# Designing a nanobody against a YjgF-like protein

The target is a YjgF-like protein from leotiomyceta.

Target sequence: MASQLINPSTVHPPRPTYSHIQTIQISPTSTLVTIAGQIGMEPETKTVPSTFAGQVQVALANLGRCLAAVGATPANIIKTTHFVVNLDPQDTSRAEAYLKFIGDHRPPSTLLGVAALADPNLLYEVEAMAIVHH

Starting nanobody, numbered sequentially along the chain: EVQLLESGGGEVQPGGSLRLSCAASGFTFSSYNMSWYRQAPGKQREWVSTIYPDGGIEYAESVKGRFTISRDNAKNTLYLQMSSLRAEDTAVYYCAKGKDSNGIIIEDDLSWGQGTLVTVKP

Co-folded model of the target and the binder:
């Protein structure tokens, strides 16, 4: 199966241990896209916002940049997983940002509270899978 | 009080070289991530390079192979050696102090110098 690993210049560089995106052509007309967890790191400054809501906004923007790099949009998403440090069920900022990002589309989605992410300043991470039809 | 004083900017022809310096005071220099940022006219400030206390170094893709970051902990000085300069390198260059950890930097935690102008003539 044809496969590519892609690190778009529109997002921060990945750590040496992974790539942001893999594409695998699964049929003559369909390509599976997997996207590594996106964090709230601004591509231009390599910094994260101090707030949870700010990190969510930037992480979803980075997910959108990864989708765009392979000709996809949020409508192509087939699964998301959201990781939140110290998940507060009363905080609506993630849900509001996600609904704006995903539009009318409602793919399967998992939301998890986690003890930590890879750096203590990270509060939110989102990964996704998508299918691109061609 | 944290003070960061950039110097070494100026005008240069394409393909030329400059060495920027940043004199630091008011903190234990050797314990902190130190970075260079730049801002071209009408553009957002962008990251250029970081040097970590443990000696780790990272560069923006646009400057790899042309710029070299270094530090002299005895002199509390950060350096950026720039070579093979191009018109797109024209910007005000800023020295930045992060936190005393080797982790991801929160936007609000950076301390900035006043900047030094680098102009690469077209």
């Amino acid at each position: 199966m044809a496969s590519q690993l892609i690190n778009p210049s529109t997002v921060h560089p990945p750590r040496p241990t992974y790539s942001h995106i893999q594409t695998i052509q699964i049929s003559p007309t369909s390509t599976l896209v997997t996207i590594a967890g996106q964090i709230g790191m601004e591509p231009e400054t390599k910094t994260v916002p101090s707030t949870f809501a700010g990190q969510v906004q930037v992480a979803l923007a980075n997910l959108g940049r990864c989708l765009a790099a392979v000709g996809a949009t949020p409508a192509n998403i087939i699964k998301t997983t959201h990781f939140v440090v110290n998940l507060d069920p009363q905080d609506t900022s993630r849900a509001e940002a996600y609904l704006k990002f995903i539009g009318d589309h409602r793919p399967p989605s998992t939301l998890l509270g986690v003890a930590a992410l890879a750096d203590p300043n990270l509060l939110y991470e989102v990964e996704a899978m998508a299918i691109v039809h061609h | 009080e944290v003070q960061l004083l950039e110097s070494g900017g100026g005008e240069v022809q394409p393909g030329g070289s400059l060495r920027l310096s940043c004199a630091a005071s008011g903190f234990t220099f050797s314990s902190y991530n130190m970075s260079w940022y730049r801002q071209a006219p009408g553009k957002q400030r962008e990251w250029v390079s970081t040097i970590y206390p443990d000696g780790g170094i990272e560069y923006a893709e646009s400057v790899k192979g042309r710029f070299t970051i270094s530090r002299d902990n005895a002199k509390n000085t950060l350096y950026l050696q720039m070579s093979s300069l191009r018109a797109e390198d024209t910007a005000v260059y800023y020295c930045a102090k992060g936190k005393d950890s080797n982790g991801i930097i929160i936007e609000d935690d950076l301390s900035w110098g006043q900047g030094t102008l680098v102009t690469v003539k077209p």

Every structure and binding outcome here is predicted by computation rather than measured.

## Mutant 1: E58Q, I104N and I106F

Should we expect the binder changes E58Q, I104N and I106F to leave binding intact, or alter it?

Result: Alter it, much for the worse, in the prediction. The starting design remains the reference, the best design so far, on which each mutant is built.

In the reference, binder Glu58 in CDR2 forms a salt bridge with target Lys46. In CDR3, Ile104 nestles against target Met41, Val48, Asp119 and Leu122, while Ile106 rests on target Ser50 and Asn121. The mutant cannot be placed reliably on the target, and any of its changes could be responsible.

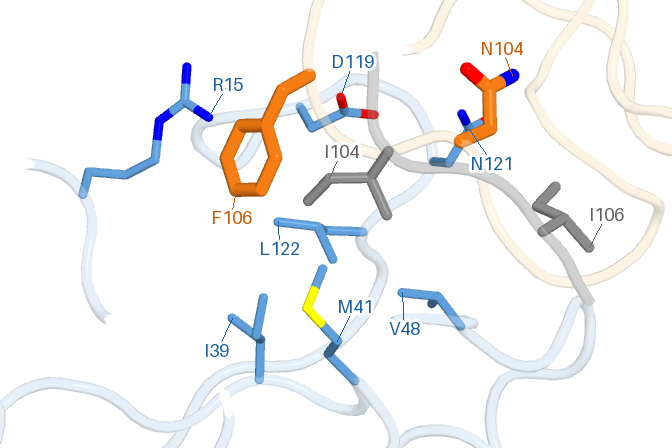
I104N and I106F near target Met41, Val48, Asn121 and Leu122, with old side chains gray, new ones orange and target residues blue. These views use one predicted model apiece and draw its polar contacts as dashes; the description keeps to bonds found in a majority of the models.

## Mutant 2: I104V, D108T and L110V

What is the expected affinity change with I104V, D108T and L110V?

Result: A decrease.

These CDR3 changes trim Ile104, replace Asp108, which hydrogen-bonds to target Ser50, and shorten Leu110, which grazes target Thr47. No dependable binding arrangement emerges, and their effects cannot be separated.

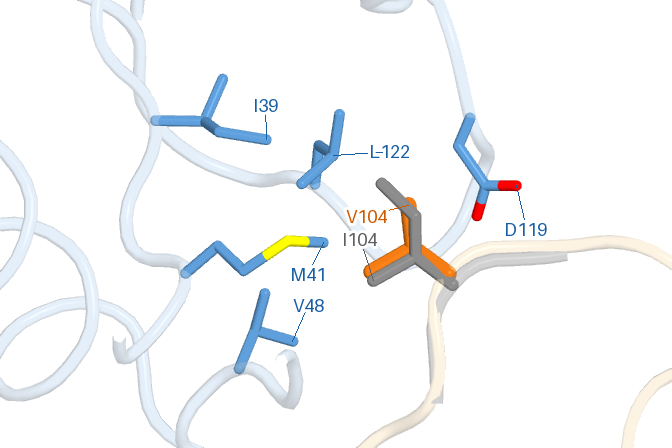
I104V among target Ile39, Met41, Val48, Asp119 and Leu122.

## Mutant 3: I104L

In predicted binding, is I104L an improvement or a regression from the reference?

Result: A regression.

Leucine matches isoleucine in size and greasiness but branches farther from the backbone. Even this leaves the binder's placement uncertain, suggesting that the patch around target Val48 and Leu122 is sensitive to shape.

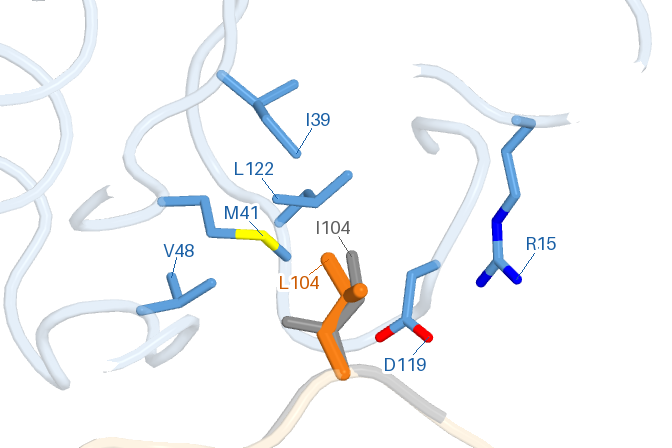
I104L beside target Met41, Val48, Asp119 and Leu122.

## Mutant 4: I104W

Is I104W bad news for predicted binding?

Result: Yes, it is bad news.

Tryptophan offers the largely nonpolar target patch more surface than isoleucine, yet no convincing complex forms. Its broad, rigid rings may fit poorly where a compact side chain sits.

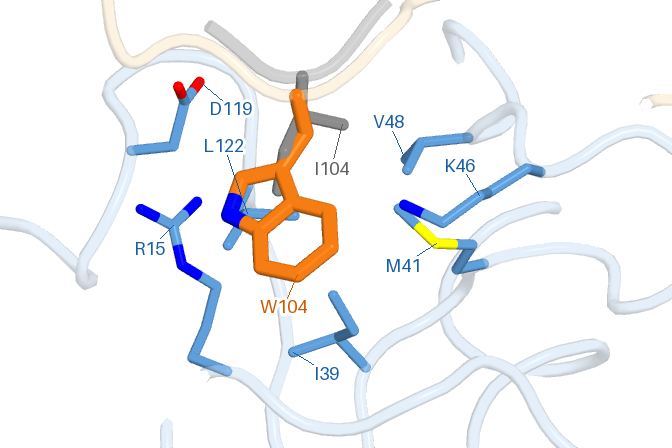
I104W with target Met41, Lys46, Val48 and Leu122.

## Mutant 5: I104H

Is modelled binding better after I104H, or not?

Result: Not better, and in fact far worse.

Histidine brings a polar ring to the position facing target Met41, Val48 and Leu122. Its contacts are uncertain, but burying its nitrogens without hydrogen-bond partners would probably be costly.

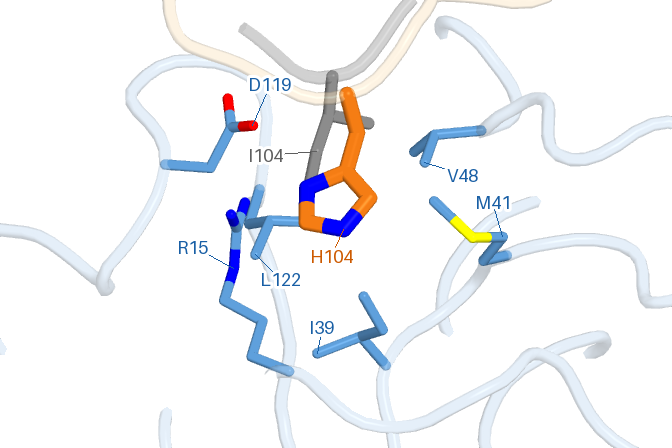
I104H near target Met41, Val48, Asp119 and Leu122.

## Mutant 6: G103D, I104Q and I106L

Should we expect G103D, I104Q and I106L to preserve binding, or shift it?

Result: Shift it, with a large predicted loss.

Binder Gly103 lightly touches target Asp119, so aspartate there could be repelled. Glutamine makes position 104 polar, and leucine reshapes the side chain lying on target Ser50 and Asn121. Without a trustworthy complex, each remains a possible cause.

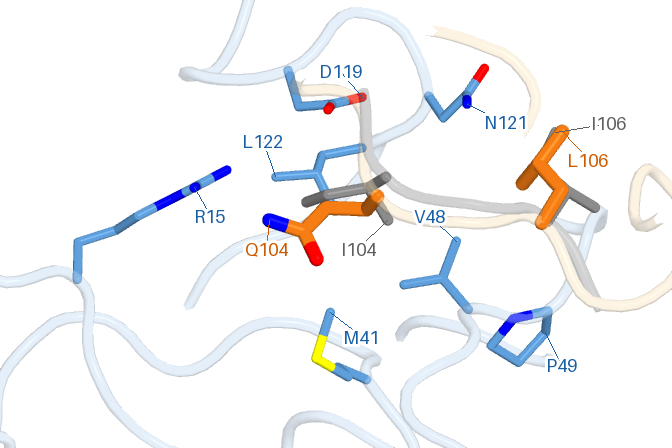
I104Q and I106L with target Met41, Val48, Pro49, Asn121 and Leu122.

## Mutant 7: I106D

What affinity change is expected from I106D?

Result: A decrease.

Target Ser50 and Asn121 are polar, but binder Ile106 meets them through close packing. Aspartate is shorter and costly to strip of water, which may explain why the mutant finds no clear seat.

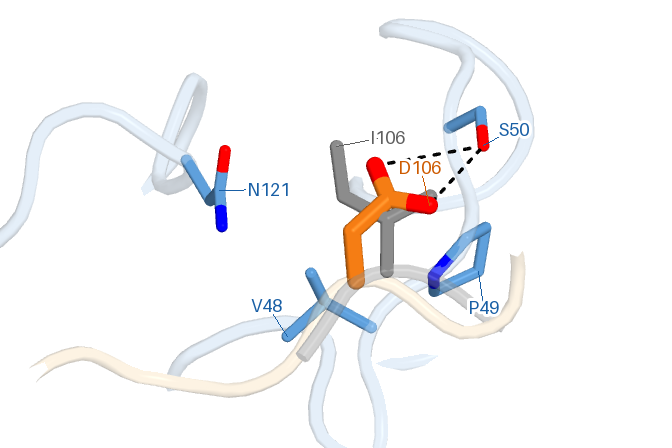
I106D beside target Val48, Pro49, Ser50 and Asn121.

## Mutant 8: L110H

For modelled binding, is L110H a step forward or back?

Result: A large step back.

Binder Leu110 only brushes target Thr47, so its contacts do not explain the size of the loss. The mutant's placement is unresolved; perhaps histidine disturbs how CDR3 folds.

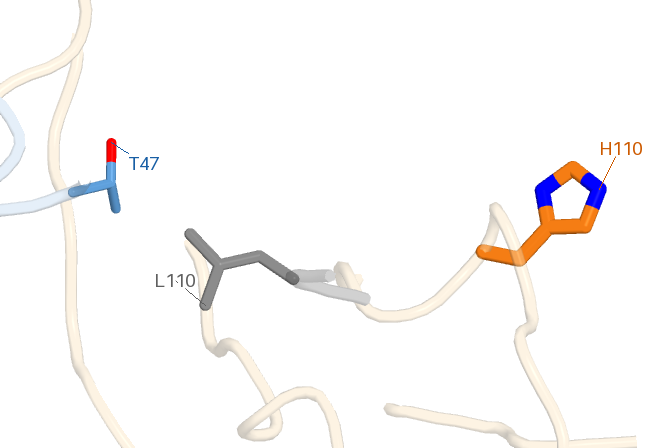
L110H, laid onto the earlier design's pose, near target Thr47.

## Mutant 9: E58Y

Does E58Y spell trouble for predicted binding?

Result: Yes, serious trouble.

Neutral tyrosine cannot keep binder Glu58's salt bridge to target Lys46, and the binder no longer settles convincingly. The charge pair probably matters, although the ring's bulk could also contribute.

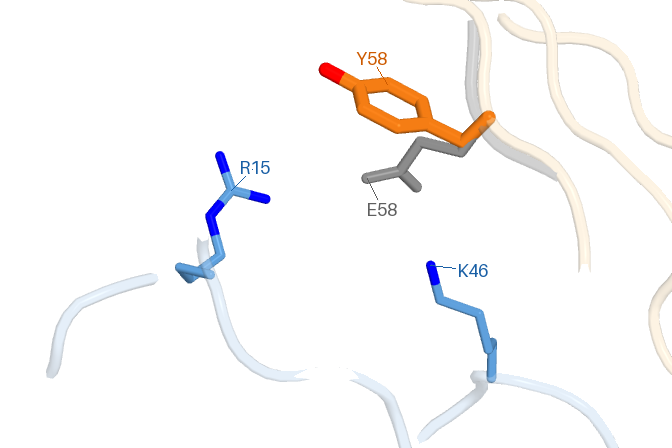
E58Y, laid onto the earlier design's pose, with target Arg15 and Lys46.

## Mutant 10: I104G

Is binding predicted to be better after I104G, or not?

Result: It is predicted to be far worse.

Glycine removes the side chain covering target Val48 and Leu122 and makes the loop more flexible. Either effect could account for the lack of a well-defined complex.

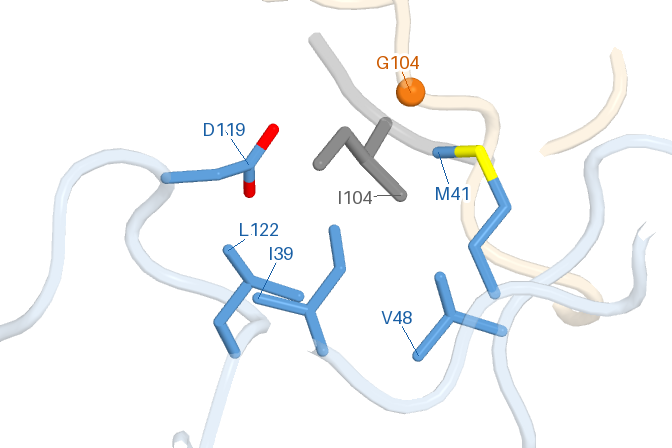
I104G among target Ile39, Met41, Val48, Asp119 and Leu122.

## Mutant 11: M34I

Should we expect M34I to leave binding intact, or alter it?

Result: Alter it for the better, by prediction. This mutant becomes the reference.

Neither methionine nor isoleucine at this CDR1 position steadily contacts the target. Elsewhere, binder Trp47 gains packing against target Pro13 and binder Tyr52 hydrogen-bonds to target Lys46, while binder Asp108 loses its bond to target Ser50. Position 34 usually points into a nanobody's core, so the benefit may come from repositioning the loops.

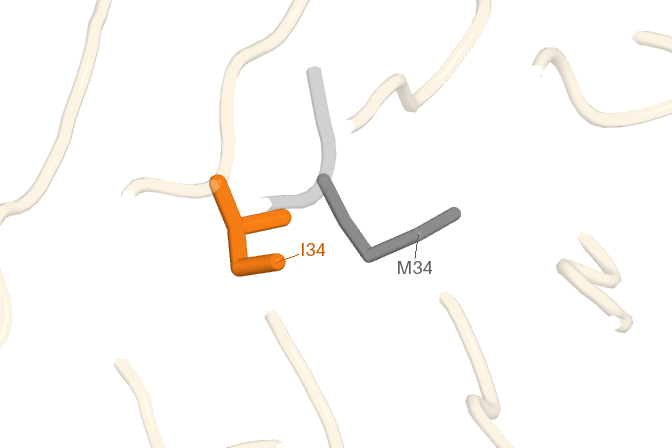
M34I, with no target residue close enough to be drawn.

## Mutant 12: Y52F, E58Y and N102Y

What is the expected effect on affinity of Y52F, E58Y and N102Y?

Result: A large decrease.

The CDR2 changes remove both the hydroxyl and the negative charge that engage target Lys46, whereas binder Asn102 has no lasting contact to lose. The new arrangement is uncertain. E58Y is a plausible cause, given its effect alone, but the others may contribute.

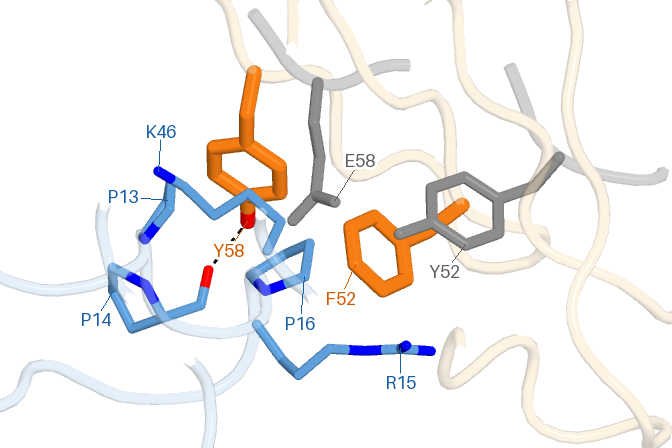
E58Y and Y52F near target Pro13, Arg15 and Lys46.

## Mutant 13: G103P

In predicted binding, is G103P an improvement or a regression?

Result: An improvement. G103P joins M34I in the reference.

Like glycine, proline only skims target Asp119, but its ring restricts the backbone and may hold CDR3 in a useful shape. Binder Asn102 now leans on target Pro120, and binder Ile104 trades packing against target Met41 for Asn121. The recently gained contacts of binder Trp47 and Tyr52 disappear, so those seem dispensable.

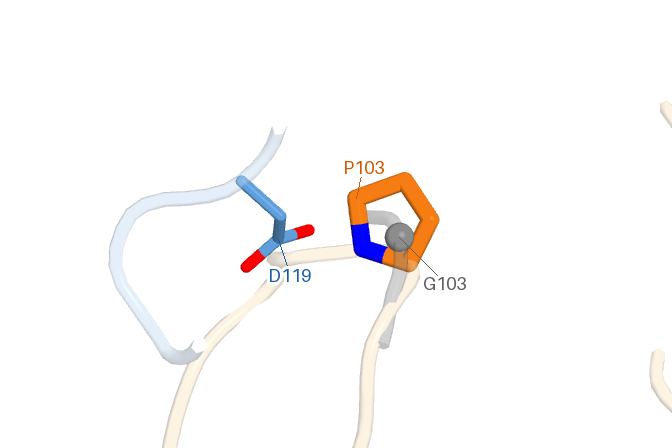
G103P beside target Asp119.

## Mutant 14: N102S, E107K and D108E

Are N102S, E107K and D108E bad news for modelled binding?

Result: No, they are good news. All three enter the reference.

Binder Ser102 hydrogen-bonds to target Asp119 and Asn121, replacing asparagine's contact with target Pro120. Binder Lys107 keeps glutamate's contact with target Thr47 and backbone bond to Val48, and adds packing and a salt bridge with target Glu42. Binder Glu108, longer than aspartate, turns a glancing contact with target Ser50 into packing and hydrogen bonding, including to its backbone.

Binder Ile104 loses its backbone bond to target Asp119. Better-matched charge and reach plausibly outweigh that, though no single change can take the credit.

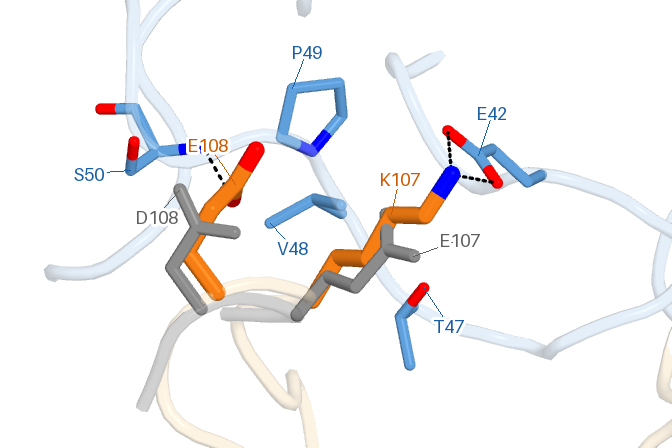
E107K and D108E with target Glu42, Thr47, Val48 and Ser50.

## Mutant 15: S31D

Is computed binding better after S31D, or not?

Result: Not better; about unchanged. The reference keeps Ser31.

Neither residue at this CDR1 position maintains contact with the target, so the added charge presumably has no partner.

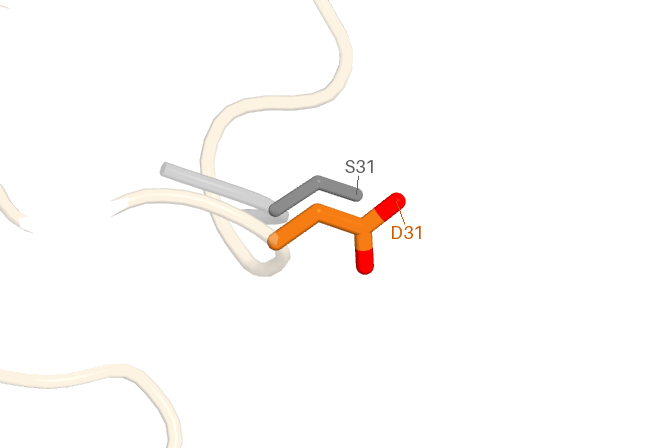
S31D, with no target residue near enough to be drawn.

## Mutant 16: L110I

Should we expect L110I to leave binding intact, or alter it?

Result: Leave it about intact, in the prediction. The reference keeps Leu110.

Isoleucine, like leucine, just grazes target Thr47. Binder Asp100 gains a hydrogen bond to target Asn121, while binder Lys107 loses its packing against target Thr47. Set beside L110H, this suggests that position 110 suits an aliphatic side chain.

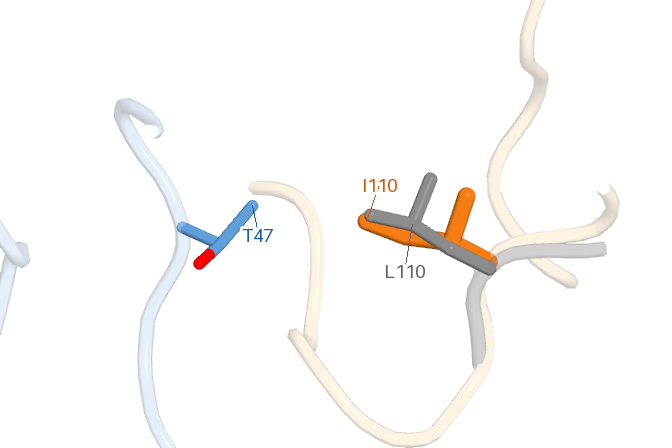
L110I near target Thr47.

## What this target wants from a binder

The best design is mutant 14, carrying M34I, N102S, G103P, E107K and D108E. It is predicted to bind far better than the start, with a confidently modelled interface.

Final sequence: EVQLLESGGGEVQPGGSLRLSCAASGFTFSSYNISWYRQAPGKQREWVSTIYPDGGIEYAESVKGRFTISRDNAKNTLYLQMSSLRAEDTAVYYCAKGKDSSPIIIKEDLSWGQGTLVTVKP

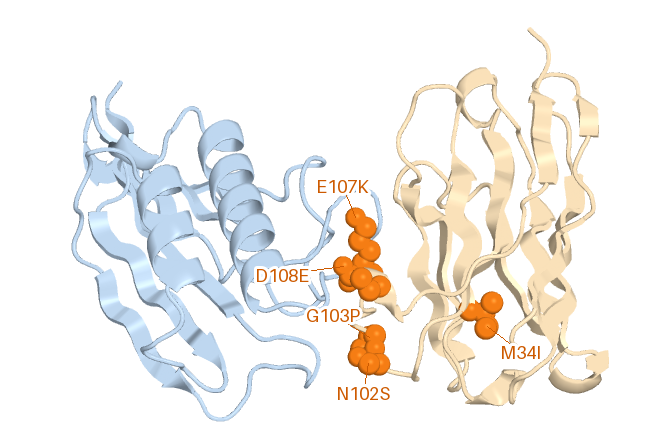
The whole final complex, with the target pale blue, the binder pale orange and side chains that differ from the start as orange spheres.

The predictions favor a binder that grips the target's loops mainly through CDR3. Binder Ile104 covers target Val48, Asp119, Asn121 and Leu122, and outperforms every replacement tried alone. Binder Ile106 supplies nonpolar packing against target Ser50 and Asn121, while the backbones of binder Ile105 and Lys107 pair with target Val48. Framework Tyr37 and Trp47, never varied, hold the target's Glu44 to Lys46 stretch.

Around this center, the predictions favor an acidic binder residue at 58 facing target Lys46. They also favor, as a group, a small hydrogen-bonding serine at 102, a positive lysine at 107 facing target Glu42, and a glutamate at 108 reaching target Ser50. Binder Ile34 and Pro103 appear to help indirectly, through shape.

The changes they disfavor in the binder are resizing, reshaping or adding polarity to Ile104, and placing aspartate at 106, tyrosine at 58 or histidine at 110.